Scientist: The target is an ester cyclase from Haloferax, possibly just one domain of it. Its sequence is: MDPIPTAEMKATVRHVEEAVWNGRDPAAFDELATDDFVMHDPMGDRGVDGAREMVQAVLDGTPDLEFTVDDLFAAGDRVAVRYTLEGTNEAPSYLTAEPTGNHWQSSGITIYRFEGDRIAEQWDAFDYFGTMRQLGLIPSEAETDAEGSAGAPA

The starting design, a 67-residue minibinder, is: SDDYAIFKKIYLHKGIYFAYRPKKKQIVILYENSLSAEVLSPDSVKDDPELQELYDELLEYVKEQEQ

Backbone model:
């Protein structure tokens, strides 16, 4: 199926990213995904339901979450977005069962592949390690004997 | 619930940062200066002796820490 014009693809991505994150409506993506949609993430592939659940878990942990599109461009049937997520971990979240109270700001890149006016595939790269460090979850060598409270750098 | 968090605890062993997801028997290796991770599971390591050895070592470390 031929892709829609690149300007339209970019507008679709910008709109859905805004709705999902800043609008706190993960289900907004469901209507754009093809039946066989796959999200490729470092932690494993997900369908549309798994992707929605992941986003919901991030939102639940981050009441003040803000999402910013830093770069957006398209070529062929692909759109790439570079973005920043930030907020405060105030409740159980995707990355931790216990709230840490820490503010975090992290960036990522997503590439979307369109089939017509719908999204069939997505590749995510997100700075999980840097995010967990900001949340105080990364142990240091100085803490190898200590309990897992990683809030204080060595 | 516990499924809410993908990483309950991050371990450091011999310079390797990683997490364990017991329901999927997955070891997730985290790279400090990369936007990537490597997921090791029984299926993904079974045909790679070096990855199998690494998986077994990290899994044993987790079990020792949880005792």
């Amino acid at each position: 199926m031929d892709p829609i014009p690149t300007a339209e693809m970019k507008a679709t991505v910008r709109h859905v990213e805004e709705a999902v994150w800043n609008g706190r409506d993960p289900a907004a993506f469901d209507e754009l995904a093809t039946d066989d949609f796959v999200m490729h993430d470092p932690m494993g592939d997900r369908g549309v339901d798994g992707a929605r659940e992941m986003v919901q878990a991030v939102l639940d942990g981050t009441p003040d979450l803000e999402f910013t599109v830093d770069d957006l461009f398209a070529a062929g049937d692909r759109v790439a977005v570079r973005y920043t997520l930030e907020g405060t971990n105030e409740a159980p979240s995707y990355l931790t069962a216990e709230p840490t109270g820490n503010h975090w700001q992290s960036s990522g890149i997503t590439i979307y592949r369109f089939e017509g006016d719908r999204i069939a595939e997505q590749w995510d790269a997100f700075d999980y390690f840097g995010t967990m460090r900001q949340l105080g979850l990364i142990p240091s060598e100085a803490e190898t004997d200590a309990e897992g409270s990683a809030g204080a750098p060595a | 619930s516990d499924d809410y968090a993908i990483f309950k605890k991050i371990y450091l062993h011999k310079g390797i940062y990683f997490a364990y997801r017991p329901k999927k028997k997955q070891i997730v290796i985290l790279y400090e200066n990369s936007l990537s991770a490597e997921v090791l599971s029984p299926d993904s390591v079974k045909d790679d002796p070096e990855l199998q050895e690494l998986y077994d070592e990290l899994l044993e470390y987790v079990k020792e820490q949880e005792q």

Where does it sit?

Colleague: On a largely hydrophobic site, made of the target's loops around Met43, Tyr94 and Ile138 and the helix carrying Phe129 and Met132. All structures and binding effects here are predictions from modelled interfaces, not measurements.

Scientist: Each trial edits the best design so far and is compared with it. What about Y31F? The binder's Tyr31, in the third strand, only grazes the target's Phe129.

Colleague: Predicted binding is about the same, so the edit is not kept. Phe31 grazes the same residue, suggesting that the hydroxyl adds little.

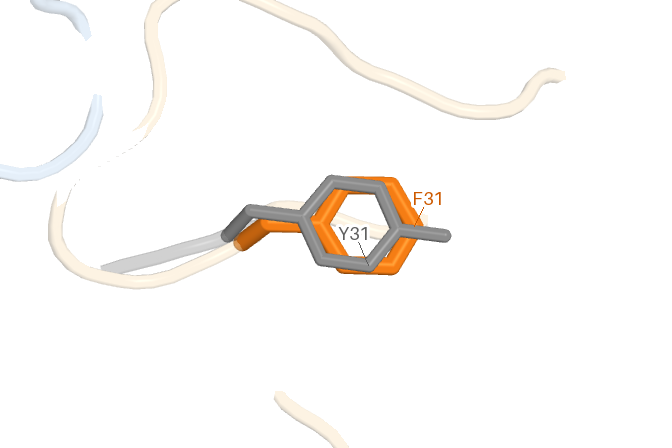
Y31F, with no target residue close enough to draw; close-ups show the old side chain in gray, the new in orange and target residues in blue. In every panel, a dashed line is a polar contact in that particular model; the text follows the consensus of the predictions, so the two can differ.

Scientist: And Y17N, in the second strand? Tyr17 rests against the target's Phe129, Ile138 and Pro139.

Colleague: The model finds it about as likely to bind, and Tyr17 stays. Asn17 reaches only Phe129, so the ring's other contacts seem dispensable.

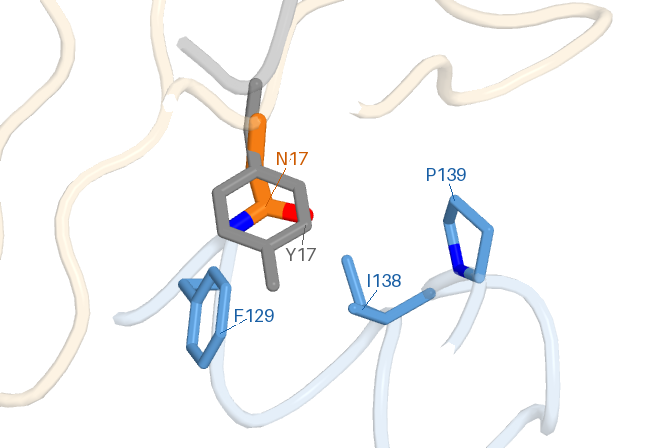
Y17N with the target's Phe129, Ile138 and Pro139.

Scientist: The binder's loop residue Glu32 lies against the target's Phe129 and forms a salt bridge with its Arg133. What does E32Y do?

Colleague: It is predicted to diminish binding and is dropped. No reliable pose emerges, but a bulky, neutral ring may be a poor substitute for a flexible, charged side chain.

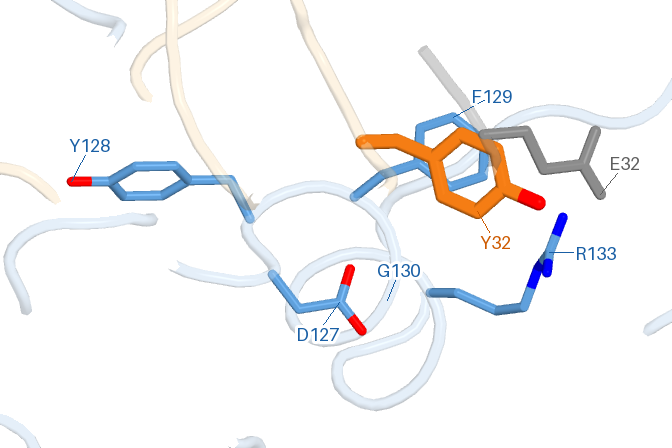
E32Y laid onto the earlier pose, with target residues including Phe129 and Arg133.

Scientist: How about F7Q? Phe7, in the binder's opening loop, touches the target's Met43 and Met132.

Colleague: Predicted binding hardly moves, and Phe7 stays. Gln7 loses both methionines and just brushes the target's Ala97. The contacts don't explain why that costs so little.

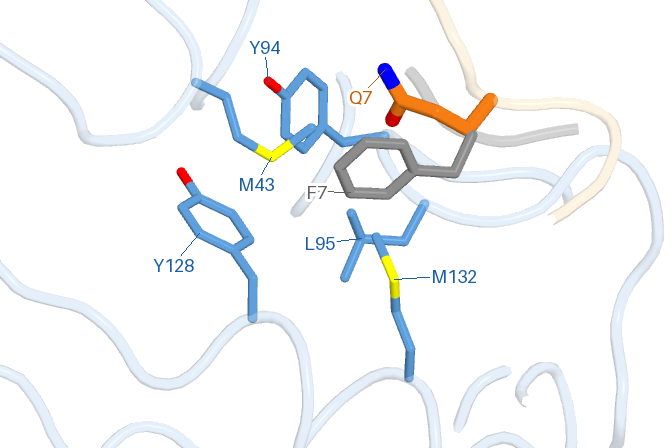
F7Q with target residues including Met43, Tyr128 and Met132.

Scientist: Take I10F/L35R, both in loops. Ile10 meets the target's Met132, Leu137, Ile138 and Pro139, while Leu35 meets its Ala125 and Asp127.

Colleague: That design is less likely to bind, by the model, and is set aside. Its placement is uncertain. Phe10 might crowd a snug patch, or Arg35 might bury a charge, but the two effects can't be separated.

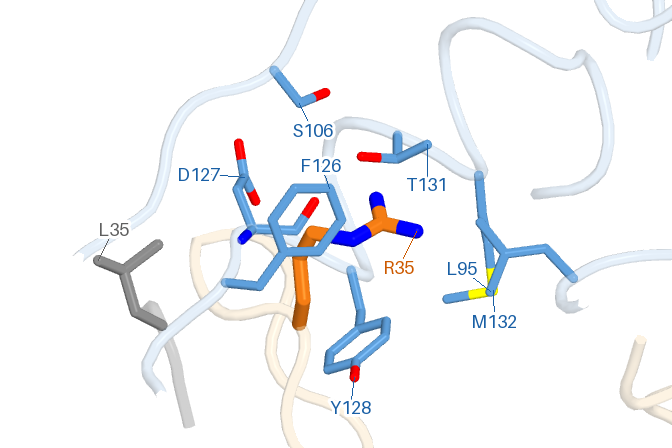
L35R laid onto the earlier pose, with target residues including Phe126, Asp127 and Tyr128.

Scientist: What of L30S/A37F? Leu30, in the third strand, contacts the target's Met43 and Met132. Ala37, in the fourth, contacts its Pro42.

Colleague: The pair is predicted to diminish binding, so neither is kept. The model settles on no clear pose. Serine gives up hydrophobic surface and phenylalanine adds considerable bulk, and either could be responsible.

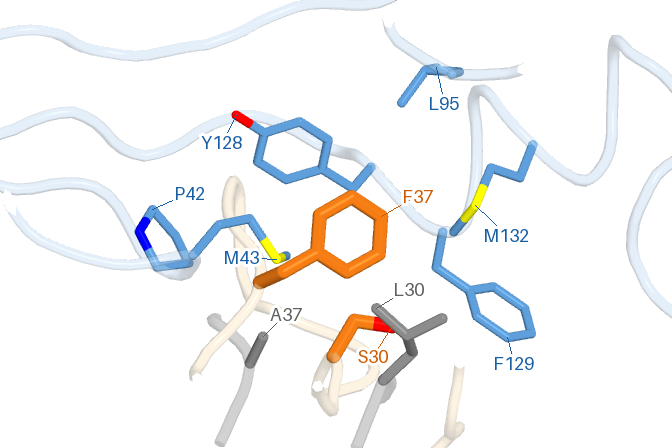
L30S/A37F laid onto the earlier pose, with target residues including Pro42, Met43 and Met132.

Scientist: And A5P, in the opening loop? Ala5 sits against the target's Thr96 and Ala97.

Colleague: It is predicted to boost binding greatly and becomes the best design so far. Pro5 keeps both neighbours and adds the target's Leu95. The binder's Tyr4, Leu30 and Leu35 also gain the target's Tyr94, Phe129 and Ile109, respectively. Proline restricts the backbone, so it probably holds this loop in a shape that fits.

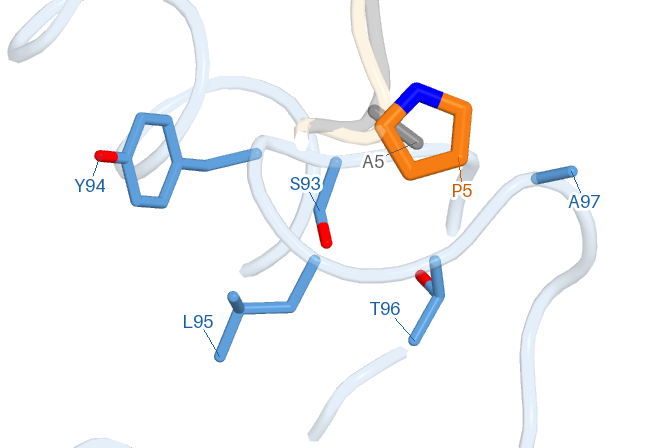
A5P with target residues including Leu95, Thr96 and Ala97.

Scientist: With Pro5 in place, what about E32L? Glu32 still has the target's Phe129 and Arg133 as partners.

Colleague: By the model, it is far less likely to bind, and Glu32 stays. There is no trustworthy pose. Leucine, like tyrosine, cannot form a salt bridge, which suggests that this position prefers a charged side chain.

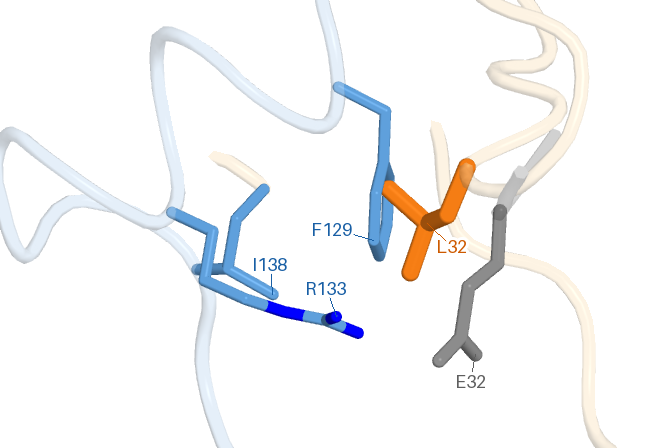
E32L laid onto the earlier pose, with the target's Phe129, Arg133 and Ile138.

Scientist: Consider I6V, in the opening loop. Ile6 touches the target's Met43 and Tyr94, and makes a backbone-to-backbone hydrogen bond with Tyr94.

Colleague: The edit is predicted to diminish binding and is discarded. Val6 keeps both interactions with Tyr94 but falls short of Met43. The binder's Leu30 and Leu35 also lose the target's Phe129 and Ile109, so the cost may lie in how the whole binder settles.

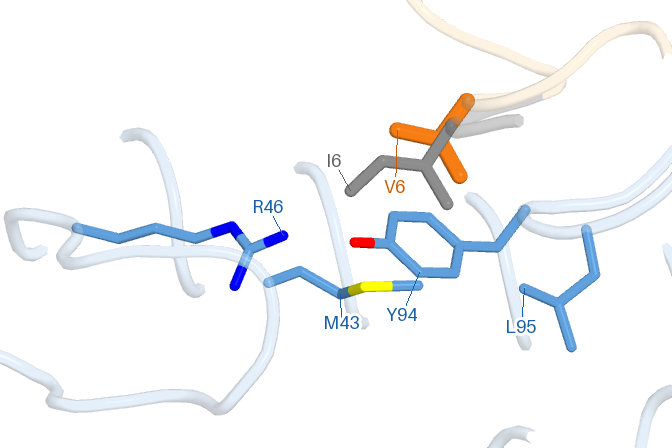
I6V with the target's Met43, Arg46, Tyr94 and Leu95.

Scientist: What happens with L30I? The binder's Leu30 now lies against the target's Phe129.

Colleague: The design becomes much less likely to bind, by the model, so Leu30 remains. Ile30 holds Phe129 and adds the target's Met132, and the binder's Tyr17 gains the target's Pro139. However, the binder's Ile10 and Leu35 lose the target's Ile138 and Ile109. Branching nearer the backbone may disturb the fit, though these contacts hardly explain so large a drop.

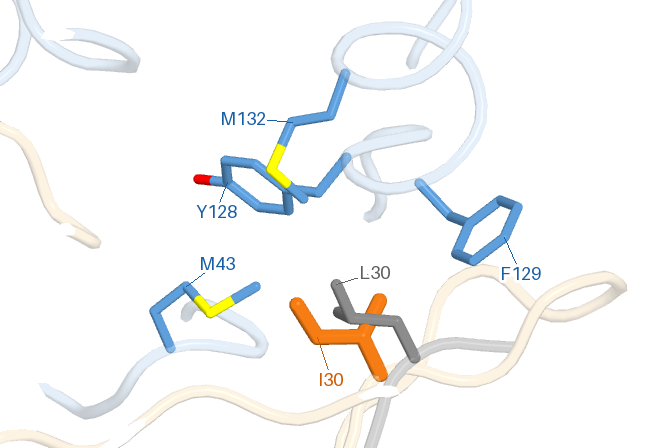
L30I with the target's Met43, Tyr128, Phe129 and Met132.

Scientist: And P5I? Pro5 nestles against the target's Leu95, Thr96 and Ala97.

Colleague: It is predicted to diminish binding sharply, and Pro5 stays. The model cannot place this variant with confidence. Since alanine and isoleucine both do worse, proline's constrained ring probably matters more than hydrophobic bulk.

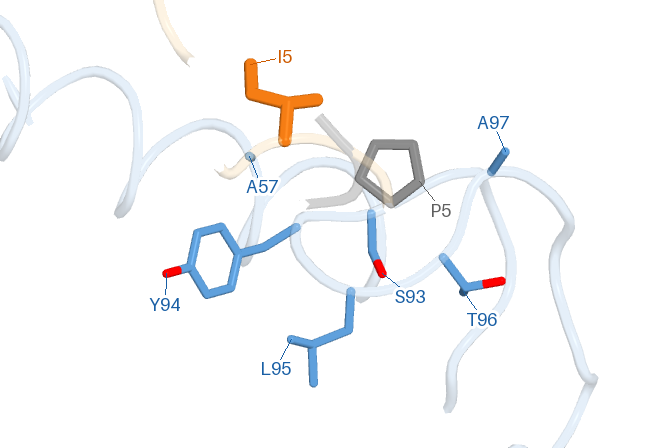
P5I with target residues including Leu95, Thr96 and Ala97.

Scientist: How does I6A/E32K fare? Ile6 contacts the target's Met43 and Tyr94, and Glu32 its Phe129 and Arg133.

Colleague: Predicted binding is essentially level, so the pair is not adopted. Ala6 keeps the backbone bond to Tyr94 and touches the target's Ala97. The binder's Pro5 shifts toward the target's Met43 and Tyr94, and its Phe7 gains a backbone bond to Ala97. Lys32 stays on Phe129 but bridges to the target's Glu141. The rearranged loop or the new bridge may offset the smaller side chain at position 6.

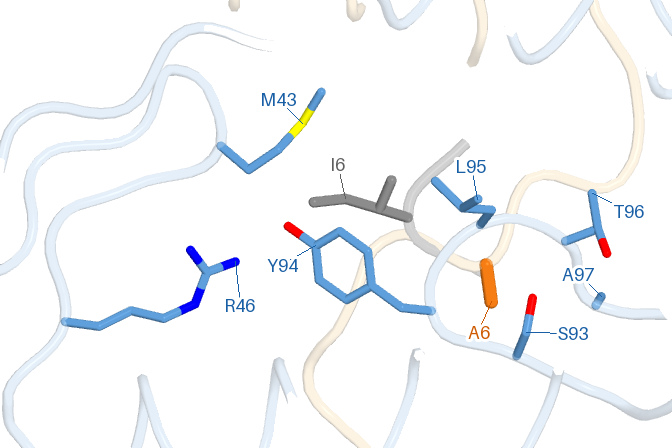
I6A with target residues including Met43, Tyr94 and Ala97.

Scientist: What about R21M, in the second strand? Arg21 donates a hydrogen bond to the backbone of the target's Met43.

Colleague: That variant is far less likely to bind, by the model, and is dropped. Met21 makes no lasting contact, and the pose shifts, with the binder's Pro5 leaving the target's Thr96 and Ala97. Methionine's side chain cannot donate that bond, which probably helps set the binder's position.

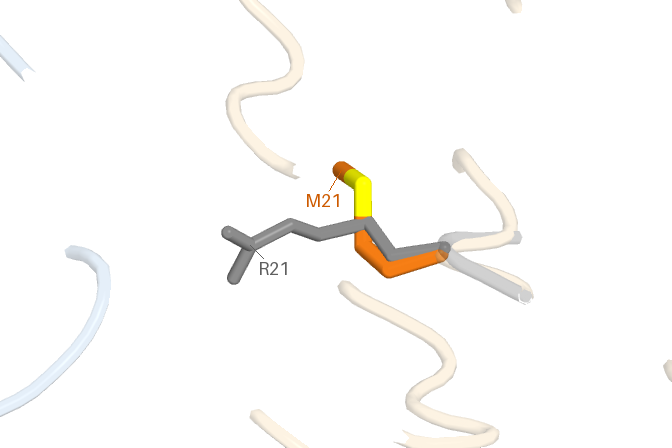
R21M with the old binder laid onto the new pose and no target residue close enough to draw.

Scientist: And E32K/Q52K? Glu32 has its contacts with the target's Phe129 and Arg133. Gln52, in the binder's second helix, has no consistent contact with the target.

Colleague: Together they are predicted to boost binding, giving a new best design so far. Lys32 again lies on Phe129 and pairs with the target's Glu141, while Lys52 makes no stable contact. The binder's Tyr4 gains a hydrogen bond to the target's Arg46 and touches its Glu53 and Met54. Added positive charge may suit this acidic target, but neither edit appears alone, so neither can take the credit.

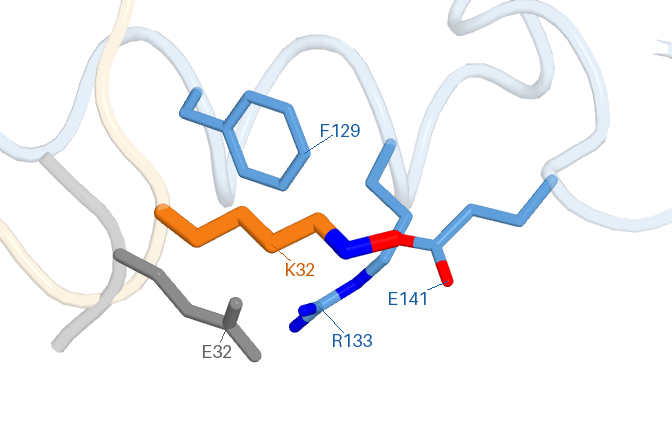
E32K with the target's Phe129, Arg133 and Glu141.

Scientist: Building on that, what does V39A do? Val39, in the fourth strand, leans on the target's Pro42 and Met43.

Colleague: It leaves predicted binding about unchanged, and Val39 is retained. Ala39 only skims those residues, while the binder's Ala37 picks up the target's Tyr128, perhaps compensating.

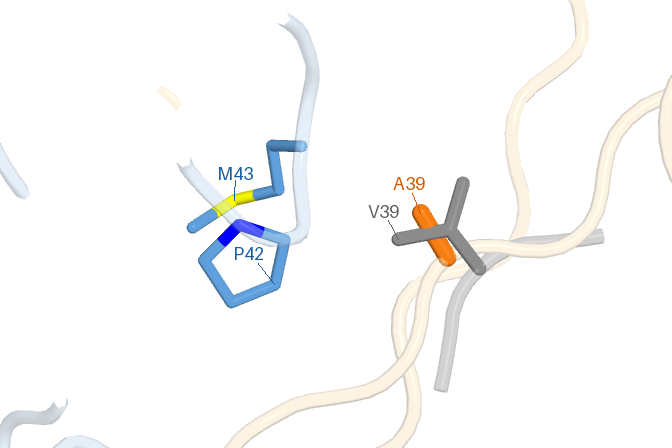
V39A with the target's Pro42 and Met43.

Scientist: And A37I, in the same strand? Ala37 only lightly touches the target's Pro42, Met43 and Tyr128.

Colleague: The design is more likely to bind, by the model, and becomes the best design so far. Ile37 fits firmly against all of them, probably filling hydrophobic space that alanine leaves open. The gain comes even though the binder's Tyr4 loses the target's Arg46 and Glu53, and its Ile6 loses the target's Leu95.

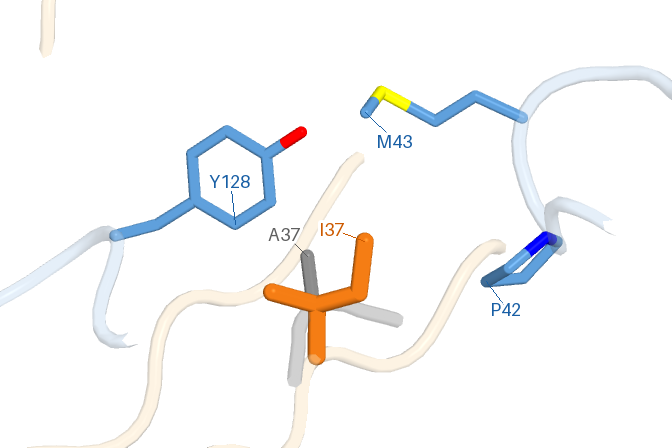
A37I with the target's Pro42, Met43 and Tyr128.

Scientist: What about V28I/Y31D, both in the third strand? Val28 touches the target's Met43, and Tyr31 grazes its Phe129.

Colleague: The pair is predicted to diminish binding severely and is not kept. Ile28 and Asp31 make the same contacts as before, so those offer no explanation. Isoleucine might crowd Met43, or aspartate, a poor strand former, might unsettle the binder's sheet.

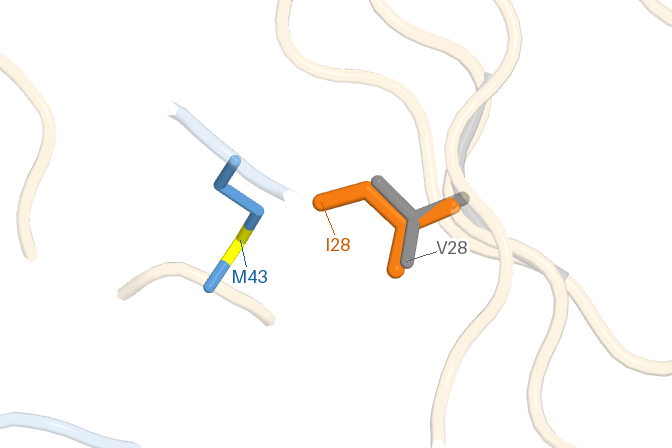
V28I with the target's Met43.

Scientist: Which design is best overall?

Colleague: The one carrying A5P/E32K/Q52K/A37I. By the model, it is far more likely to bind than the start, and its interface is predicted with confidence. Its sequence is: SDDYPIFKKIYLHKGIYFAYRPKKKQIVILYKNSLSIEVLSPDSVKDDPELKELYDELLEYVKEQEQ

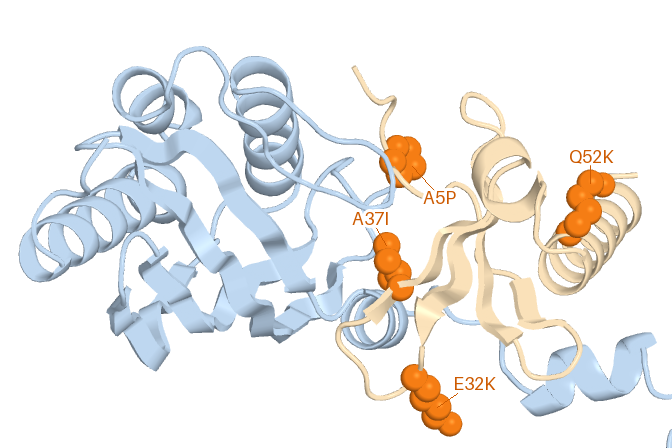
The final complex, with the target pale blue, the binder pale orange and side chains that differ from the start as orange spheres.

Scientist: So what does this target want from a binder?

Colleague: The predictions favor proline at binder position 5, against the target's Leu95 to Ala97, and isoleucine at 6, with its backbone bonded to the target's Tyr94. The target's Met43 is a hub: the binder's Arg21 and Gln26 hydrogen-bond to its backbone, while hydrophobic side chains surround it. These include Ile37, which also covers the target's Pro42 and Tyr128.

Against the target's Phe129, they favor leucine at binder position 30 and a long, charged side chain at 32. Lys32 is carried along with Lys52, though its salt bridge is absent from the final model. Binder positions 7, 17 and 39 tolerate the smaller residues tried, and 31 tolerates phenylalanine.

The predictions argue against hydrophobic residues at 32, isoleucine at 5 or 30, valine at 6 and removing Arg21's hydrogen bond. They also disfavor I10F/L35R, L30S/A37F and V28I/Y31D, though only as pairs.